The target is hypoxanthine phosphoribosyltransferase.

Target sequence: MARGLQIKDEESGYNKNLFCIPKHYEEDLERVFIPHGLILDRTERLARDIMQDMGSHHIVALCVLKGGYKFFADLLDHIKALNQNGDKSVPITVDFVRIKSYCNDSPAEKISIVGEELCTLNGKNVLVVEDIIETGRTMKALLSKLKDNEPKTVKVVSLLVKRTHRNPGYRPDYIGFEIPDKFVVGYALDYNEYFRDLNHICILKEKAKEKYRI

Starting minibinder sequence: SLAAATEAMFDRALRYLRENADLFTPEVLRELFRVARELRRRSRRRARRGEDPRPSPSEILRAVFMALLRVGLSKVSDREFEAVGRFMRILRQ

Predicted complex (target, then binder):
Amino acid sequence: MARGLQIKDEESGYNKNLFCIPKHYEEDLERVFIPHGLILDRTERLARDIMQDMGSHHIVALCVLKGGYKFFADLLDHIKALNQNGDKSVPITVDFVRIKSYCNDSPAEKISIVGEELCTLNGKNVLVVEDIIETGRTMKALLSKLKDNEPKTVKVVSLLVKRTHRNPGYRPDYIGFEIPDKFVVGYALDYNEYFRDLNHICILKEKAKEKYRI
Amino acid sequence: SLAAATEAMFDRALRYLRENADLFTPEVLRELFRVARELRRRSRRRARRGEDPRPSPSEILRAVFMALLRVGLSKVSDREFEAVGRFMRILRQ
């Protein structure tokens, strides 16, 4: 069973004044919750675990498009390095997955794949890469759709998993950090296209949610 | 040679964008041309240093995803996503 770095519910994070924060966000952020250096170190370990399990066969990385890319890119950089230095190297390909929700009255999710068609996943090691999982509904829908194409294996990695009652028990195969149900931004997490130039995962002040709402 | 094959791949990628321009909004098309030219420039630099000229999976992901972010992900239609996917497939050759 894969385990993420557990961040306790009572964890308050770190004084933001001890870190490099873009001046234009200083009044918007409560605290630094997960410093950038810890994210990078954890990501390298995730890559090692993934390659230990999946590095014997062609890997297709399906990156779920939301608003950020840094986790996907950093993870793939480590996977590439491990593949090149291993006893056997395998092909590694990358495609995007776009998942859209319809109106509140429709529970159906529409899935669009950018890159290889789903029918070409037959017999391949599929790694779904996600930034954050809250309820697991998006992942359950995607995994159900991928199953129809009979991949060799499908595994899911997420940088963050929120502990929330809204999750009926879904857990990805690889977890970076398991966190309390807090609203976080930075690194791979944006809010309305803001905070993409923030390296740390931070807690956003309540007033800032309204400031950047559209 | 590997350098020559990589240059041919970039020629195919640029041709794809020209021949399929009607599948893209002007903003997306402009960004994808920028991606192809930037990746080609990096590839040529690597070749001059005697390194593998091929763009890596992470390099392609970073460049294309950044391009889509600059446009705005909500503004990219499903049809455009499919066309971008074909562009990415060419870059992986």
């Amino acid at each position: 069973m894969a385990r993420g770095l557990q961040i306790k519910d009572e964890e308050s994070g770190y004084n933001k004044n001890l870190f490099c924060i873009p001046k234009h966000y200083e009044e918007d952020l409560e605290r630094v919750f997960i410093p950038h250096g810890l994210i990078l170190d954890r990501t390298e370990r995730l890559a090692r675990d993934i390659m230990q399990d999946m590095g014997s066969h062609h890997i297709v990385a399906l990156c779920v498009l939301k608003g950020g890319y840094k986790f996907f890119a950093d993870l793939l950089d480590h996977i590439k390095a491990l593949n090149q230095n291993g006893d056997k190297s395998v092909p590694i390909t990358v495609d995007f997955v776009r998942i859209k929700s319809y109106c509140n009255d429709s529970p159906a999710e529409k899935i669009s794949i950018v890159g290889e068609e789903l029918c070409t996943l037959n017999g391949k090691n599929v790694l779904v890469v996600e930034d954050i999982i809250e309820t697991g509904r998006t992942m359950k829908a995607l995994l159900s759709k991928l199953k129809d194409n009979e991949p060799k294996t499908v595994k899911v990695v997420s940088l963050l998993v929120k502990r929330t009652h809204r999750n009926p028990g879904y857990r990805p195969d690889y977890i970076g950090f398991e966190i309390p149900d807090k609203f976080v931004v930075g690194y791979a997490l944006d809010y309305n296209e803001y905070f993409r130039d923030l390296n740390h995962i931070c807690i956003l002040k309540e007033k800032a949610k309204e400031k950047y709402r559209i | 040679s590997l350098a020559a094959a990589t240059e041919a791949m970039f020629d195919r990628a640029l041709r794809y964008l020209r021949e399929n321009a009607d599948l893209f909004t002007p903003e997306v098309l402009r960004e994808l041309f920028r991606v192809a030219r930037e990746l080609r420039r990096r590839s040529r630099r690597r070749a001059r240093r005697g390194e593998d000229p091929r763009p890596s999976p992470s390099e392609i992901l970073r460049a294309v995803f950044m391009a889509l972010l600059r446009v705005g992900l909500s503004k990219v239609s499903d049809r455009e996503f499919e066309a971008v996917g074909r562009f990415m497939r060419i870059l992986r050759q």

All structures and changes in binding described here are computed predictions, and none has been checked by measurement.

The first variant carries S56Q, and its predicted affinity is lower than that of the starting design. In the parent, S56 sits in the loop leading into binder helix 3 and rests against target K80. The glutamine variant cannot be placed reliably on the target, so its contacts are unknown. A longer side chain may fit poorly where the loop approaches the lysine. The starting design remains the parent.

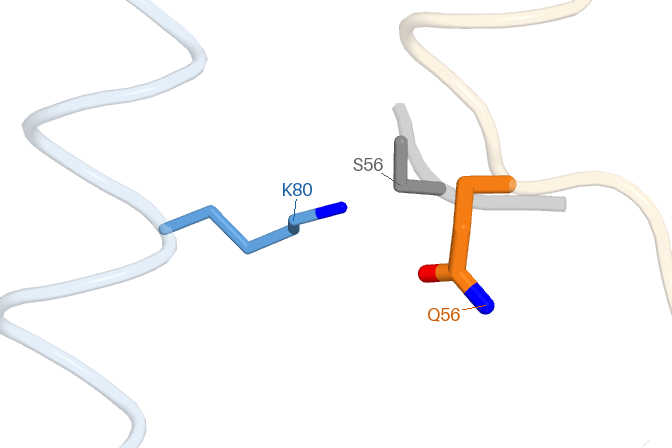
Binder replacement S56Q beside target K80, with the old side chain in gray, the new one in orange and the target in blue. Throughout, dashed lines are the polar contacts of just the one model drawn; a bond that most other predictions lack is treated as absent in the text.

With F65W, in helix 3, the modelled interaction is essentially unchanged. Binder F65 lies in a largely nonpolar patch formed by target L65, G67, G68, Y69 and F96. Tryptophan occupies the same patch, giving up G67 and reaching K66 and F72. The site seems to accept either aromatic side chain without rewarding the extra bulk, and phenylalanine stays.

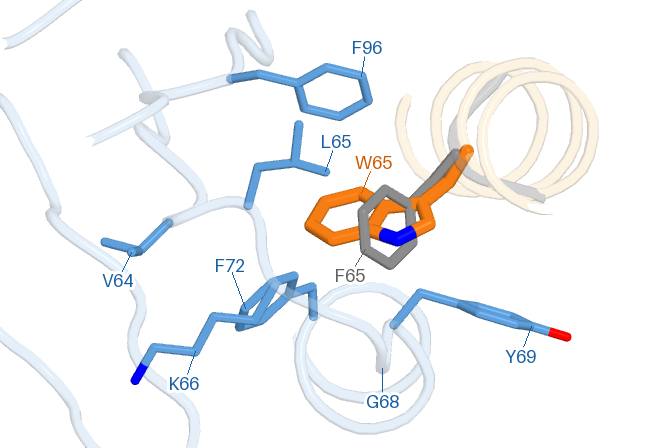
Binder F65W among target L65, K66, G68, Y69, F72 and F96.

R62I, also in helix 3, leaves predicted affinity about where it was. The arginine leans on target Y69 and forms a salt bridge with target D77. Isoleucine keeps Y69 and adds target A73 but cannot pair with the aspartate, and binder L69 loses its contact with target R196. New nonpolar contact may roughly make up for these losses. The parent keeps R62.

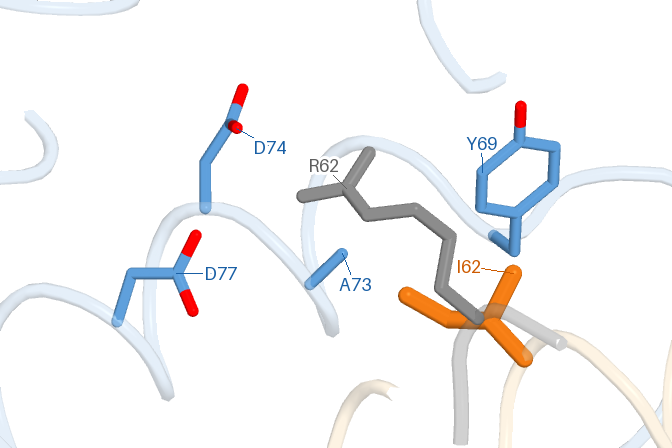
Binder R62I near target Y69, A73, D74 and D77.

The modelled interaction gets weaker with D78Y. From binder helix 4, D78 makes salt bridges with a basic cluster on the target: R98, K100 and K110. The tyrosine variant yields no dependable bound structure. The likely cause is that a bulky neutral ring cannot supply the negative charge that complements this cluster, so D78 is retained.

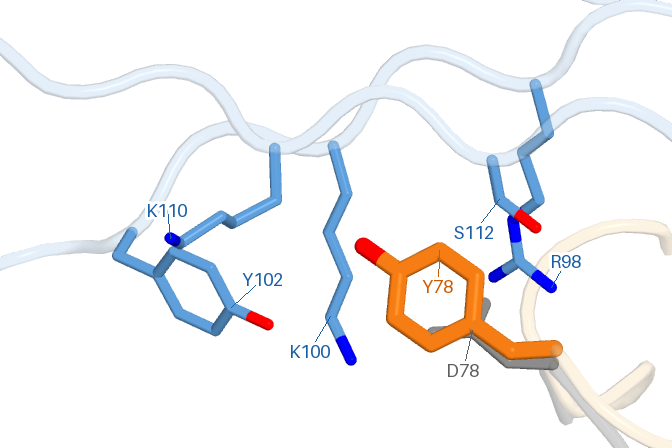
Binder D78Y with target R98, K100, Y102, K110 and S112.

L73D, in the loop between helices 3 and 4, makes no appreciable difference to predicted affinity. The backbone hydrogen bond from this position to target R98 survives, as it needs no particular side chain. Aspartate adds a salt bridge with target R196, and binder R89 comes into contact with target E117. The cost of stripping water from the charges may cancel the benefit of pairing them. The replacement is set aside.

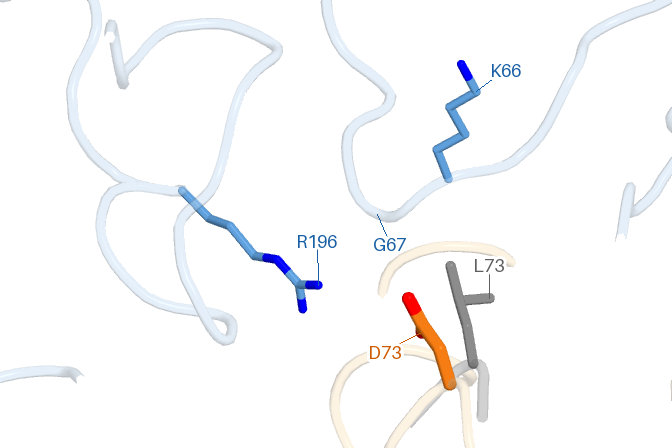
Binder L73D beside target K66, G67 and R196.

M66G, in helix 3, makes the modelled interaction much stronger. Methionine lies against target Y69, whereas glycine only grazes it, so the explanation probably lies in the surrounding changes. Binder P57 gains contact with target V94, binder L61 with target Y69, and binder D78 with target V114. Meanwhile L61 leaves target V94, and binder F65 leaves target G68. Glycine usually destabilizes a helix, but here removing the side chain may let the helix settle better against the tyrosine. This variant becomes the parent.

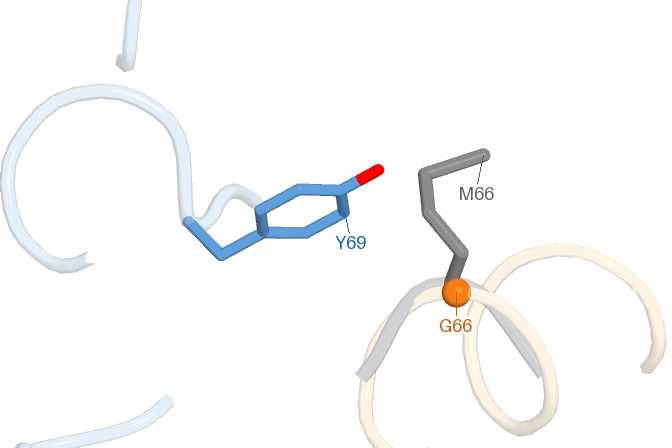
Binder M66G next to target Y69.

Predicted affinity is much lower with P57K. In the parent, P57 begins helix 3 and nestles against target L76, I92 and V94. No trustworthy placement emerges for the lysine variant. Proline is compact and suits the first turn of a helix, while lysine would bring a long, charged chain into a hydrophobic spot, which plausibly accounts for the loss. P57 stays.

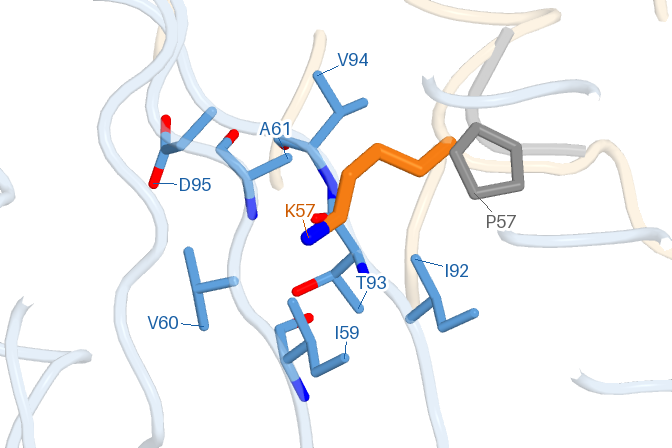
Binder P57K, laid onto the parent's pose, near target I59, V60, A61, I92, T93, V94 and D95.

The next variant, L61V, has higher predicted affinity. Leucine reaches from helix 3 to target C63, Y69, F72, A73 and F96. Valine keeps the aromatic partners, drops C63 and A73, and picks up target V94. Binder P57 no longer touches V94, and binder S77 loses its backbone hydrogen bond to target R98. The contacts alone do not explain the gain, though a shorter hydrophobic side chain may fit this surface more comfortably. L61V joins M66G in the parent.

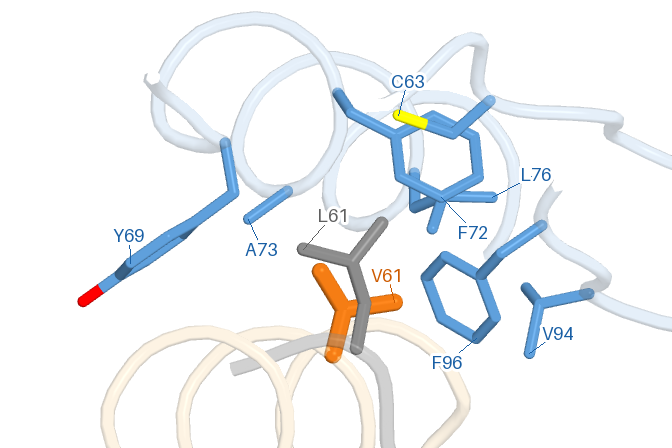
Binder L61V among target C63, Y69, F72, A73, V94 and F96.

With L69E, the modelled interaction holds about level. Binder L69, in helix 3, touches target G67, Y69 and R196 and makes a backbone hydrogen bond to R196. Glutamate stays against Y69 and R196, exchanging the hydrogen bond for a salt bridge and losing G67. Farther away, binder R86 and R89 pair with target E116 and E117 respectively, while binder R92 loses its salt bridge with target D95. These trades appear to balance, and the parent is unchanged.

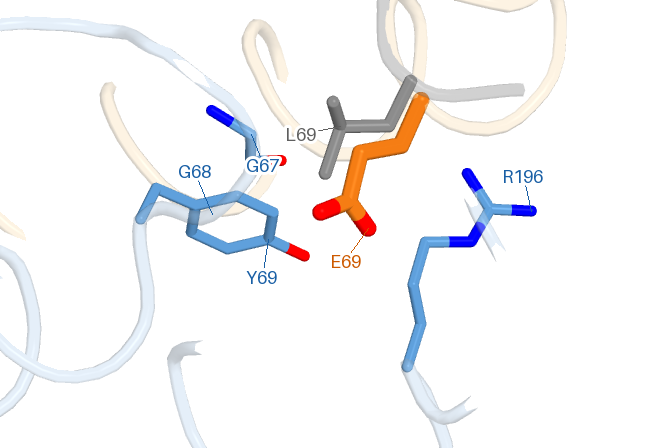
Binder L69E with target G67, G68, Y69 and R196.

G72Q has little effect on predicted affinity. This glycine, in the loop after binder helix 3, only brushes target E193, and glutamine does no more. The position seems to have room for a side chain, but the amide finds no firm partner. The replacement is not kept.

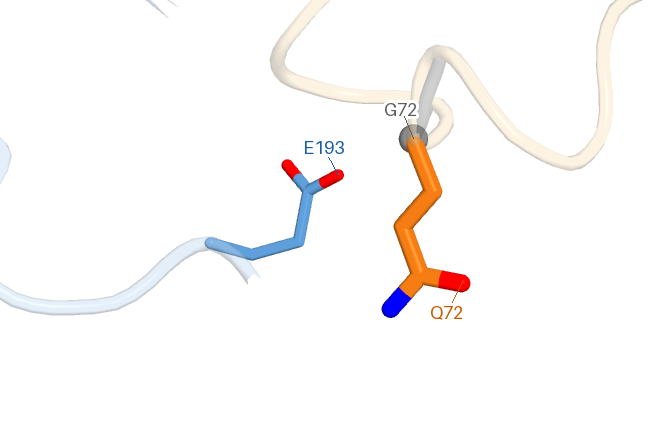
Binder G72Q near target E193.

Predicted affinity is also about the same with L69F. The ring keeps leucine's contacts with target G67, Y69 and R196 and extends to target L65 and G68, but the backbone hydrogen bond to R196 is gone. Leucine, glutamate and phenylalanine thus fare alike, which suggests that reaching Y69 and R196 requires no single chemistry. The parent retains L69.

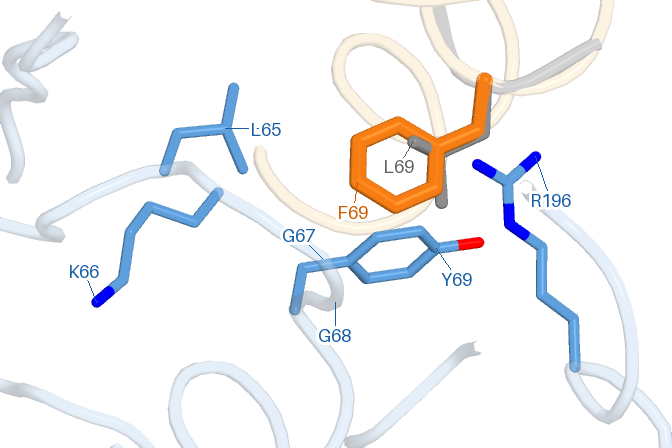
Binder L69F against target L65, K66, G67, G68, Y69 and R196.

G72R leaves the modelled interaction about as strong as the parent's. Unlike glycine or glutamine, arginine lies along target E193 and forms a salt bridge with it. Binder L73 also meets target K66, and binder S77 regains its backbone hydrogen bond to target R98. These additions bring no clear benefit, perhaps because a charge pair at the rim competes with water and restrains a flexible side chain. G72 stays.

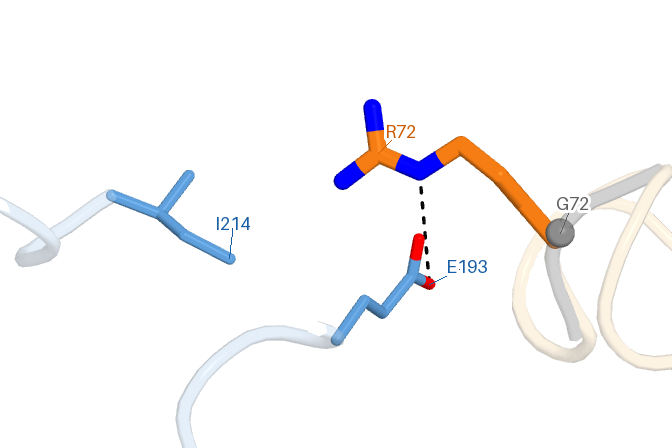
Binder G72R with target E193 and I214.

The modelled interaction gets stronger with R92Q, in helix 4. Arginine touches target T93, donates a hydrogen bond to the backbone of target V94 and forms a salt bridge with target D95. Glutamine gives up the salt bridge, keeps the T93 contact and the hydrogen bond, and also sits against V94. A shorter, neutral donor appears to suit this target strand better. R92Q is carried forward with M66G and L61V.

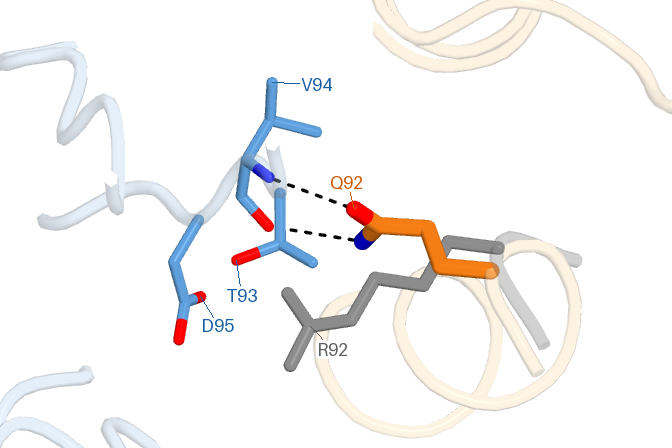
Binder R92Q alongside target T93, V94 and D95.

At the same position, Q92F gives much lower predicted affinity. Phenylalanine still touches target V94, but it cannot hydrogen-bond to that backbone and loses target T93. Contacts also shift around helix 3: binder S56 leaves target K80, binder V61 leaves target V94, and binder R62 loses its salt bridge with target D77. New contacts from binder P57 and R86 to target K80 and E116, respectively, do not compensate. The hydrogen bond that arginine and glutamine share probably helps position the whole binder, and Q92 is kept.

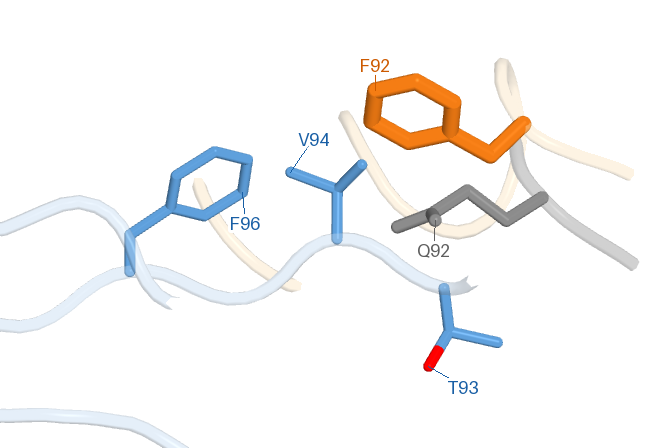
Binder Q92F beside target T93, V94 and F96.

E82Y, in helix 4, brings no real change in predicted affinity. Glutamate contacts target V114 and L118 and sits close to the like charge of target E117. Tyrosine removes that possible repulsion and keeps V114, while trading L118 for target G115. Either the repulsion is mild or its relief is offset by the trade. E82 remains.

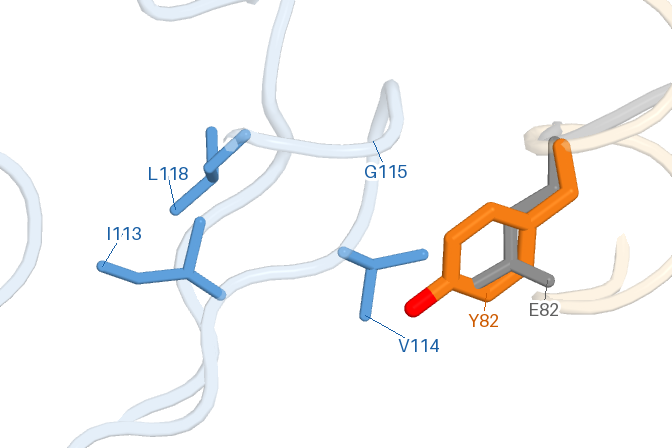
Binder E82Y near target I113, V114, G115 and L118.

With M88L, the modelled interaction is comparable to the parent's. Methionine projects from helix 4 onto target V94 and F96. Leucine keeps both and adds target D95, and binder L68 comes into contact with target F96. Either hydrophobic side chain seems to cover this strand adequately, so the parent keeps M88.

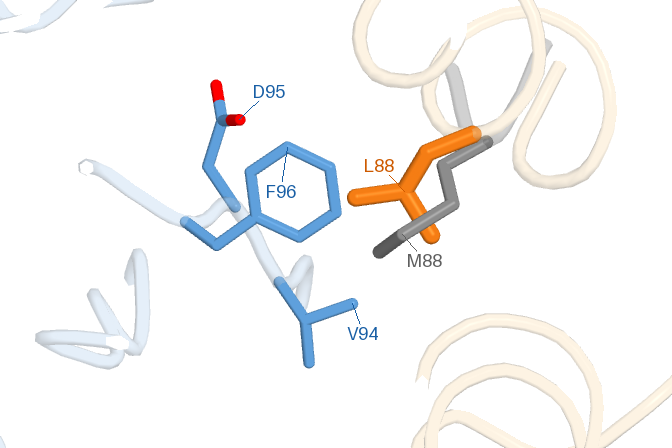
Binder M88L against target V94, D95 and F96.

The best design overall carries L61V, M66G and R92Q. Its predicted affinity is much higher than that of the starting design, and its interface is modelled with confidence.

Final sequence: SLAAATEAMFDRALRYLRENADLFTPEVLRELFRVARELRRRSRRRARRGEDPRPSPSEIVRAVFGALLRVGLSKVSDREFEAVGRFMRILQQ

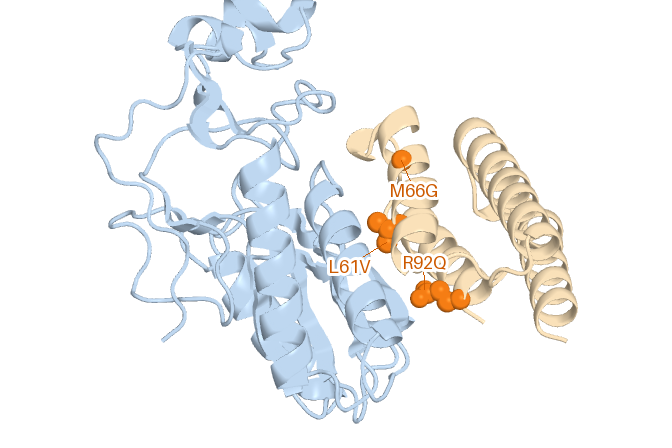
The final complex, with the target in pale blue, the binder in pale orange and the side chains that differ from the start as orange spheres.

The predictions favor a binder that covers the target's hydrophobic surface around L65, Y69, F72, V94 and F96. Binder V61 and F65 do this from helix 3, and F81, V84 and M88 from helix 4. Smaller residues are preferred at two positions facing target Y69: valine over leucine at 61, and especially glycine over methionine at 66. Binder position 65 takes phenylalanine or tryptophan, and 88 takes methionine or leucine. Positions 81 and 84 are untested.

Around this core, the predictions favor aspartate at binder position 78, facing target R98 and K100, and a hydrogen-bond donor at 92 for the backbone of target V94, with glutamine ahead of arginine. They also favor keeping serine at 56 and proline at 57, where helix 3 begins. The binder loop holds target R98 through its backbone at 73 and 76.

Binder positions 62, 69, 72, 73 and 82 tolerate the replacements tried, and added salt bridges to target E193 or R196 bring no clear predicted gain. The changes to avoid, on these predictions, are a longer side chain such as glutamine at 56, lysine in the hydrophobic site of P57, and an aromatic ring in place of the charge at 78 or the hydrogen-bond donor at 92.